# Side-chain changes in a minibinder against a bacterial 2Fe-2S ferredoxin

Target, bacterial 2Fe-2S ferredoxin: MPKITFANWGVTVEVKPGTSILDAAEQAEAQGVKMGHVCGGVCACSTCHCYVKVGFDSLEEASDREEDILDKAFDVKPMSRLGCQAEVGNKDLVVEVSEESLQAWYDEHPEERRAAEARGER

Starting binder: NHRLSDARVLIRAFELVRGMIARGGKASEREVMRRLEEYVKEVKDPKFRIIAKKVYQYARFFFRGRMSLADLAEGIDMAEERLERELAQ

Folding the sequences together gives this model.
Amino acid sequence: MPKITFANWGVTVEVKPGTSILDAAEQAEAQGVKMGHVCGGVCACSTCHCYVKVGFDSLEEASDREEDILDKAFDVKPMSRLGCQAEVGNKDLVVEVSEESLQAWYDEHPEERRAAEARGER
Amino acid sequence: NHRLSDARVLIRAFELVRGMIARGGKASEREVMRRLEEYVKEVKDPKFRIIAKKVYQYARFFFRGRMSLADLAEGIDMAEERLERELAQ
Repeated sequence: MPKITFANWGVTVEVKPGTSILDAAEQAEAQGVKMGHVCGGVCACSTCHCYVKVGFDSLEEASDREEDILDKAFDVKPMSRLGCQAEVGNKDLVVEVSEESLQAWYDEHPEERRAAEARGER
Repeated sequence: NHRLSDARVLIRAFELVRGMIARGGKASEREVMRRLEEYVKEVKDPKFRIIAKKVYQYARFFFRGRMSLADLAEGIDMAEERLERELAQ
């Protein structure tokens, strides 16, 4: 089974081919993975914006809709994808969750944001 | 077969964007995007056209302020590497 590593936290999950990066991140929430998804993963917002640092070319090409949403994202890089749209194939991925996505996650989890601020991490 | 002619179109697309990068990102957005769109239409091979579309999108992200000049340069490097892999097949 392919593996997705979330580089921000060094967390790795094994998932089935066809699993979205967002679904993998949600499976790993108990291990500290934080990925925003304000629209609920329906490709209507950029809050699941991530960087596929390893395995980028193994992914199906982004649709026109995903590209249009990425036009609204912050700090777009050549390996930028929306986590709800990018599905793992047969190759392992290394993913970095964007600061935009982290911020969106903390906006939905204010107690965690306050705790992280108290620790100096936010 | 279109592979060599498509590769030459892609090289022109890379040169257009690298020329803009060499000038510090100063260029007419309208003219650069028009020429890149024409290059996408000229490329026949589907795998090479994917590369052309990537160059178009990276330039679009740059002009819209979503992608930095340094990241644009990285994007062109990635597109060139992808062309080299396709030509090796």

All structures are computed, and each effect comes from comparing modelled interfaces rather than from measurement.

## Design 1: R82F

R82F ranks worse than the starting binder. Arg82, in binder helix 4, forms salt bridges with target Asp57 and Glu61, whereas phenylalanine only rests against Asp57. Binder Lys54 also loses its bridge to Glu61. An uncharged ring seems a poor partner for this acidic patch.

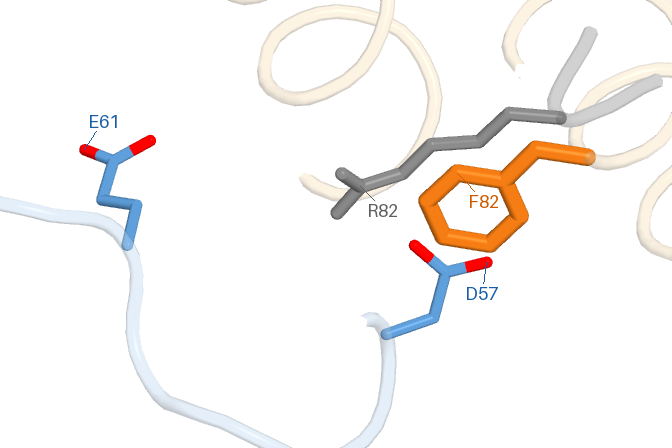
R82F near target Asp57 and Glu61, with the old side chain gray, the new one orange and target residues blue. Dashes in these pictures mark polar contacts in a single prediction; only those that persist from model to model count as bonds in the text.

## Design 2: R64Q, R66L, D71E

Together, R64Q, R66L and D71E are predicted to impair binding severely. In the parent, binder Arg64 pairs with target Asp71, loop residue Arg66 hydrogen-bonds to the target backbone, and the binder's own Asp71 pairs with target Lys77. The variant has no reliable placement. Removing arginines beside an acidic surface may be responsible, but no change is isolated.

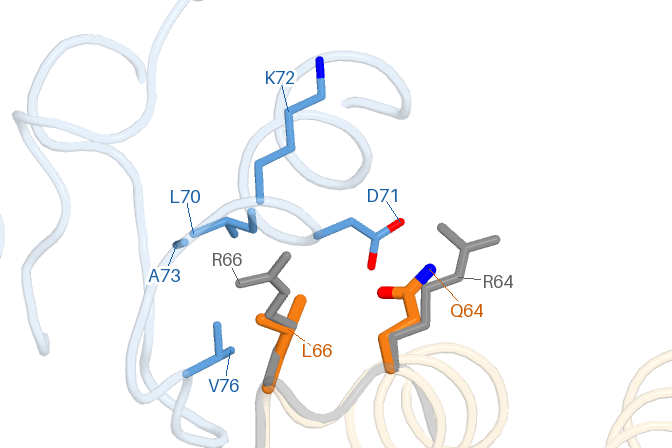
R66L and R64Q, overlaid on the parent's pose, near target Leu70 to Ala73 and Val76.

## Design 3: Y39F, R60K, M78F

The combination of Y39F, R60K and M78F is far inferior by the score. Binder position 39 makes no lasting target contact. In helix 3, Lys60 only grazes target Asp68 and Asp71, which arginine bridged. In helix 4, Phe78 keeps methionine's contacts with target Pro78 and Met79 but loses Phe56. Either loss could matter.

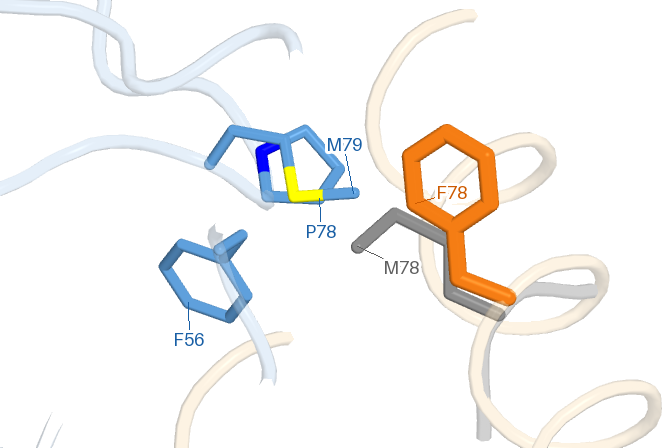
M78F beside target Phe56, Pro78 and Met79.

## Design 4: D71N

D71N leaves the ranking essentially unchanged, and the parent stays. Binder Asp71, in helix 4, pairs with target Lys77 but lies near the like-charged target Asp75. Asparagine still touches Lys77 while removing both attraction and repulsion, which may cancel.

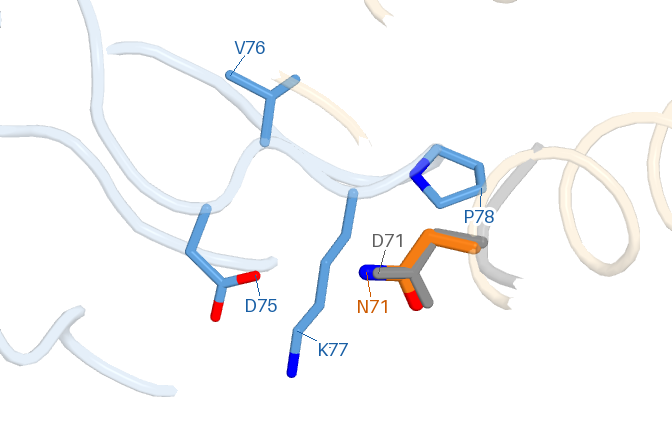
D71N beside target Asp75 to Pro78.

## Design 5: F61Y, D71P, R85M

With F61Y, D71P and R85M, the design ranks better and becomes the parent. Tyr61, in binder helix 3, lies against target Leu70, Asp71 and Val76, as phenylalanine did. Pro71 touches target Lys77 without carrying a charge, and Met85 gives up arginine's bridge to target Asp57.

Elsewhere, binder Gln57 gains a hydrogen bond to target Asp71, and Arg66 gains a backbone bond to target Asp75. Binder Tyr58 loses its hydrogen bond to target Pro78, and Arg82 its bridge to Asp57. The gain cannot be assigned to any one change.

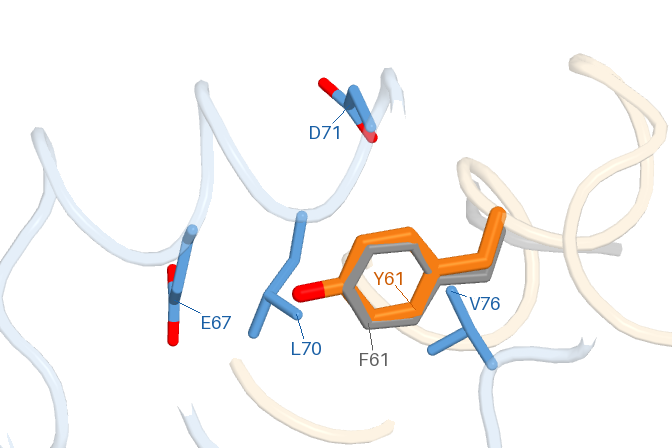
F61Y among target Glu67, Leu70, Asp71 and Val76.

## Design 6: R60I

R60I is predicted to impair binding greatly. Binder Arg60 bridges target Asp68 and Asp71, but the short, nonpolar isoleucine hardly reaches Asp71. The hydrogen bond from binder Gln57 also disappears. Since lysine made little contact here too, arginine's reach and broad guanidinium group probably matter along with its charge.

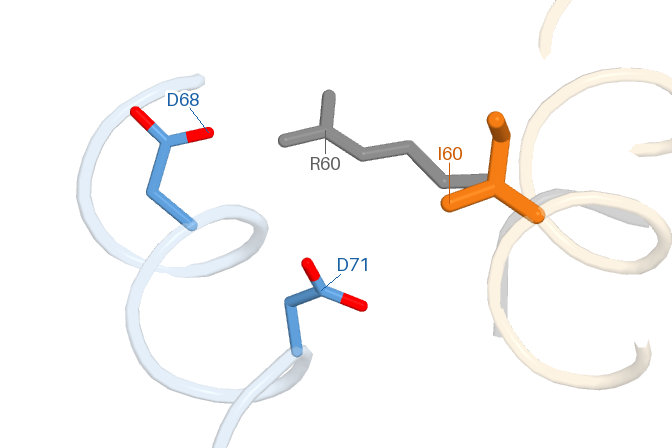
R60I opposite target Asp68 and Asp71.

## Design 7: M78A

M78A ranks far worse. Binder Met78 nestles against target Phe56 and Pro78, while alanine makes no persistent contact. Binder Met67 and Glu74 also lose touch with Pro78. A long, flexible nonpolar chain appears to support the fit of this whole patch.

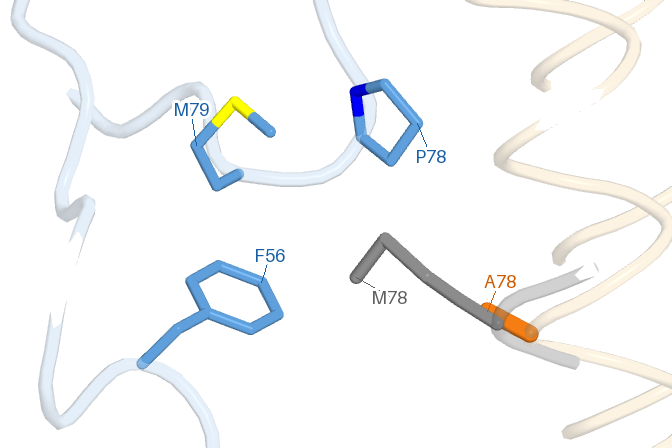
M78A beside target Phe56, Pro78 and Met79.

## Design 8: R30E, Q57L, Y58F

Combining R30E, Q57L and Y58F gives a design far inferior by the score, with an uncertain pose. Binder Arg30 has no regular target contact in the parent. Gln57 touches target Glu67 and hydrogen-bonds to target Asp71, a bond that a leucine side chain cannot make. Tyr58 rests on target Pro78, and phenylalanine keeps the ring without the hydroxyl. Their individual effects remain unknown.

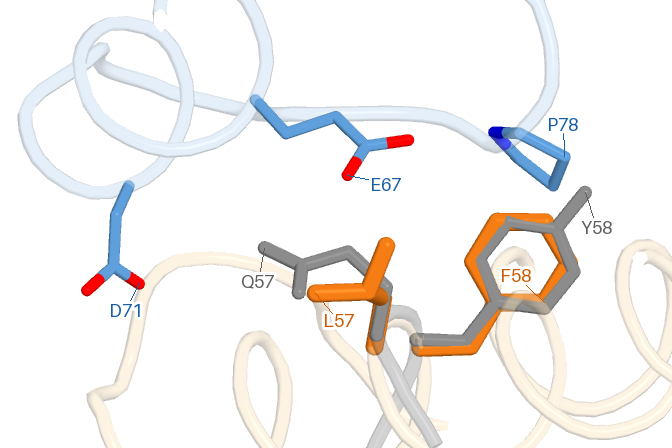
Q57L and Y58F with target Glu67, Asp71 and Pro78.

## Design 9: V9T, K26R, P71N

The design carrying V9T, K26R and P71N ranks worse. Binder positions 9 and 26 make no sustained target contact before or after, and Asn71 touches target Lys77 just as proline does. The contacts do not explain the drop.

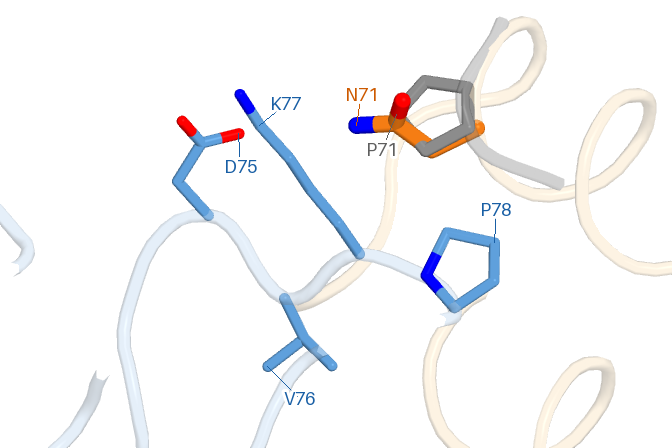
P71N beside target Asp75 to Pro78.

## Design 10: R60D

R60D is predicted to impair binding sharply, and the model finds no dependable pose. The change replaces the binder arginine that bridges target Asp68 and Asp71 with another carboxylate, plausibly turning attraction into repulsion.

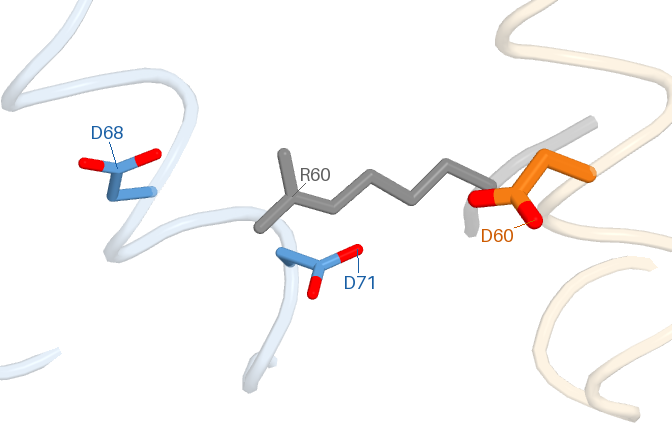
R60D opposite target Asp68 and Asp71.

## Design 11: Y61R

Y61R is superior by the score and is carried forward. Like tyrosine, binder Arg61 lies against target Leu70 and Val76. It also forms salt bridges with target Glu67 and Asp71 and hydrogen-bonds to the Glu67 backbone. Arginine seems to suit this mixed site because its hydrocarbon stem covers nonpolar residues while its tip meets the acids.

Nearby, binder Lys54 switches from target Glu61 to Glu67, Gln57 moves its hydrogen bond to Glu67, and Arg64 loses its bridge to target Asp71.

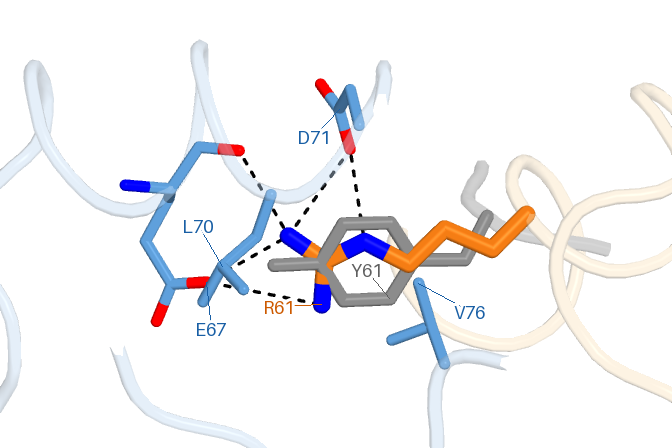
Y61R among target Glu67, Leu70, Asp71 and Val76.

## Design 12: R61F

R61F, which restores the starting residue, ranks far worse than the new parent. The ring contacts target Leu70, Asp71 and Val76 but cannot make arginine's polar bonds. Binder Lys54 and Arg64 recover their earlier salt bridges, and Arg66 shifts a hydrogen bond from target Lys72 to Asp71. These adjustments apparently do not compensate.

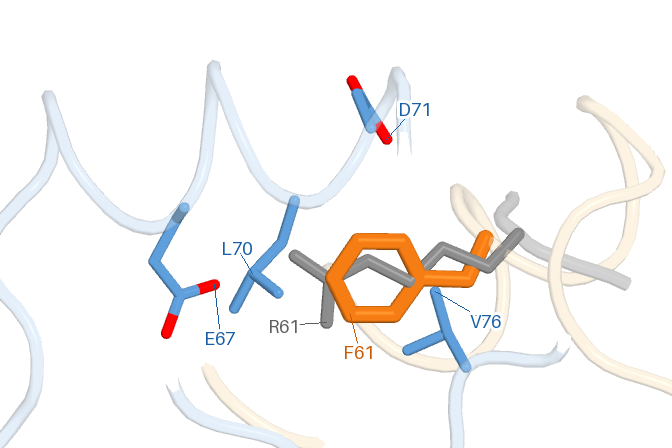
R61F among target Glu67, Leu70, Asp71 and Val76.

## Design 13: Y58T

By the score, Y58T is far inferior. Tyr58, in binder helix 3, lies against target Pro78, a common pairing of aromatic and proline rings. Threonine keeps no stable contact, probably because it is too short.

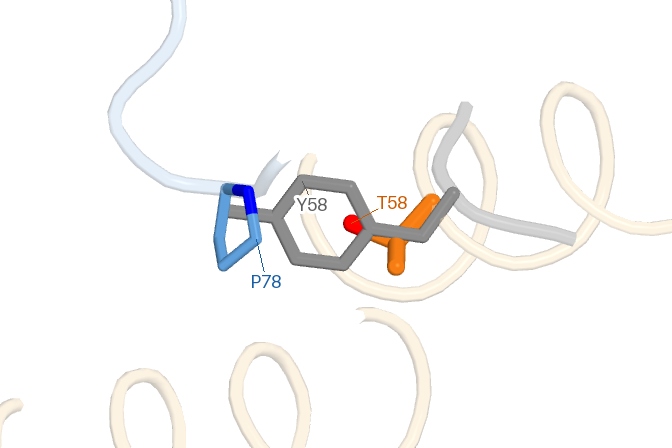
Y58T beside target Pro78.

## Design 14: R61E

R61E is predicted to impair binding heavily and leaves the placement unresolved. Glutamate puts a negative charge where binder Arg61 pairs with target Glu67 and Asp71, so repulsion is a likely cause.

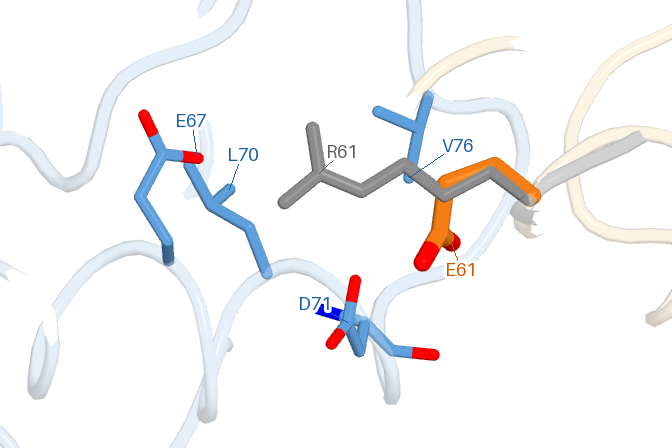
R61E, overlaid on the parent's pose, among target Glu67, Leu70, Asp71 and Val76.

## Design 15: R60P, R61I, R66K

R60P, R61I and R66K together rank far worse, with no trustworthy pose. The binder loses both arginines that pair with target Asp71, and proline may distort helix 3. In the parent, binder Arg66 hydrogen-bonds to the backbone of target Lys72 and Ala73, an arrangement lysine may not reproduce. These effects cannot be separated.

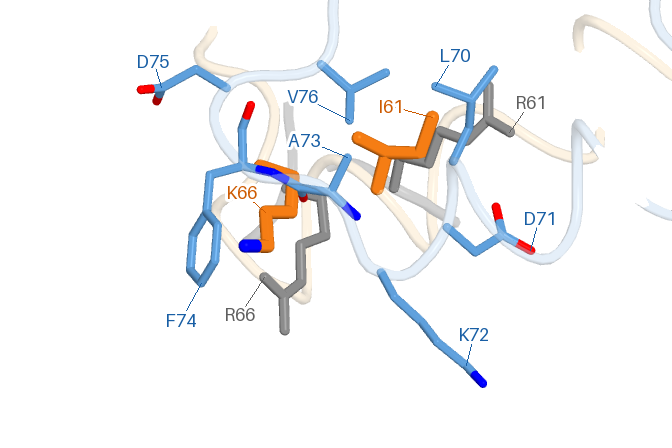
R66K and R61I, overlaid on the parent's pose, beside target Leu70 to Val76.

## Design 16: Y58V, M78F, R82K

Making Y58V, M78F and R82K at once is predicted to impair binding substantially, and the pose is uncertain. Binder Tyr58 and Met78 both cover target Pro78 in the parent, so a smaller valine and a rigid phenylalanine may disrupt that fit. Lysine keeps the charge with which Arg82 pairs with target Glu61, though its own effect is unknown.

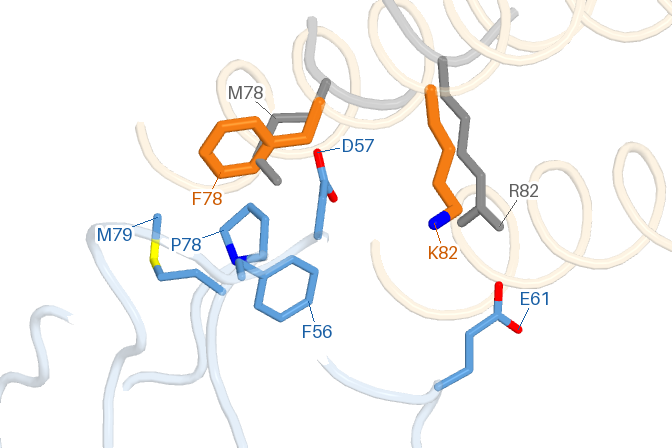
M78F and R82K with target Phe56, Asp57, Glu61, Pro78 and Met79.

## Design 17: Y58R, R61Y, R66K

The set Y58R, R61Y and R66K ranks far worse and cannot be placed reliably. It removes the binder's ring over target Pro78, the charge facing target Glu67 and Asp71, and the guanidinium beside the target loop. Design 11 already favors arginine over tyrosine at position 61, but the other changes may contribute.

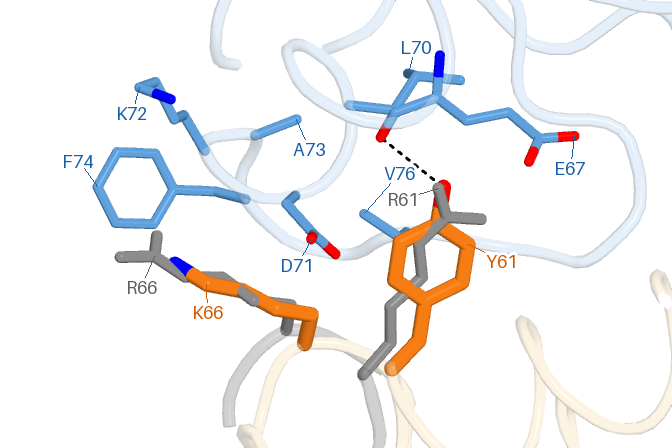
R66K and R61Y with target Glu67, Leu70 to Phe74 and Val76.

## What the predictions favor

Design 11 is the best overall. It carries F61R, D71P and R85M, ranks far better than the start and has a confidently predicted interface.

Final binder: NHRLSDARVLIRAFELVRGMIARGGKASEREVMRRLEEYVKEVKDPKFRIIAKKVYQYARRFFRGRMSLAPLAEGIDMAEERLEMELAQ

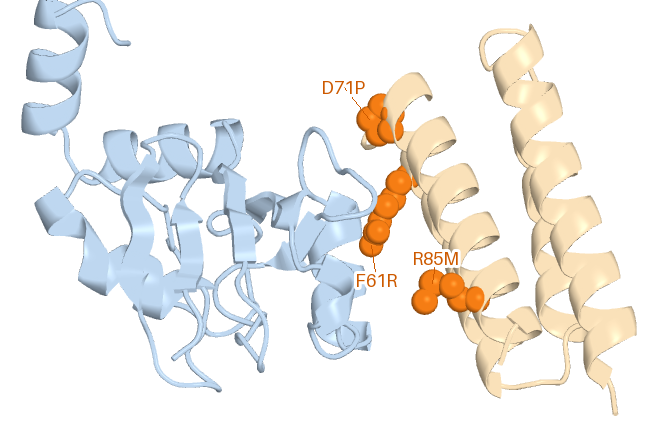
The final complex, with the target pale blue, the binder pale orange and side chains that differ from the start as orange spheres.

The predictions favor positive charge facing the target's acids. Binder Arg60 pairs with target Asp71, and Arg61 reaches both Glu67 and Asp71 while covering Leu70 and Val76. Binder Lys54 and Gln57 also engage Glu67, and Arg82 pairs with target Glu61.

Around target Pro78, the models prefer an aromatic residue at binder position 58 and a long, flexible nonpolar one at 78, where methionine also reaches target Phe56. Binder Arg66 bonds to the backbone of the target loop, and Pro71 touches target Lys77, although neither is tested alone.

The predictions argue against acids at binder positions 60 and 61, against replacing the arginines at 60, 61 or 82 with nonpolar residues, and against shortening the side chains at 58 and 78.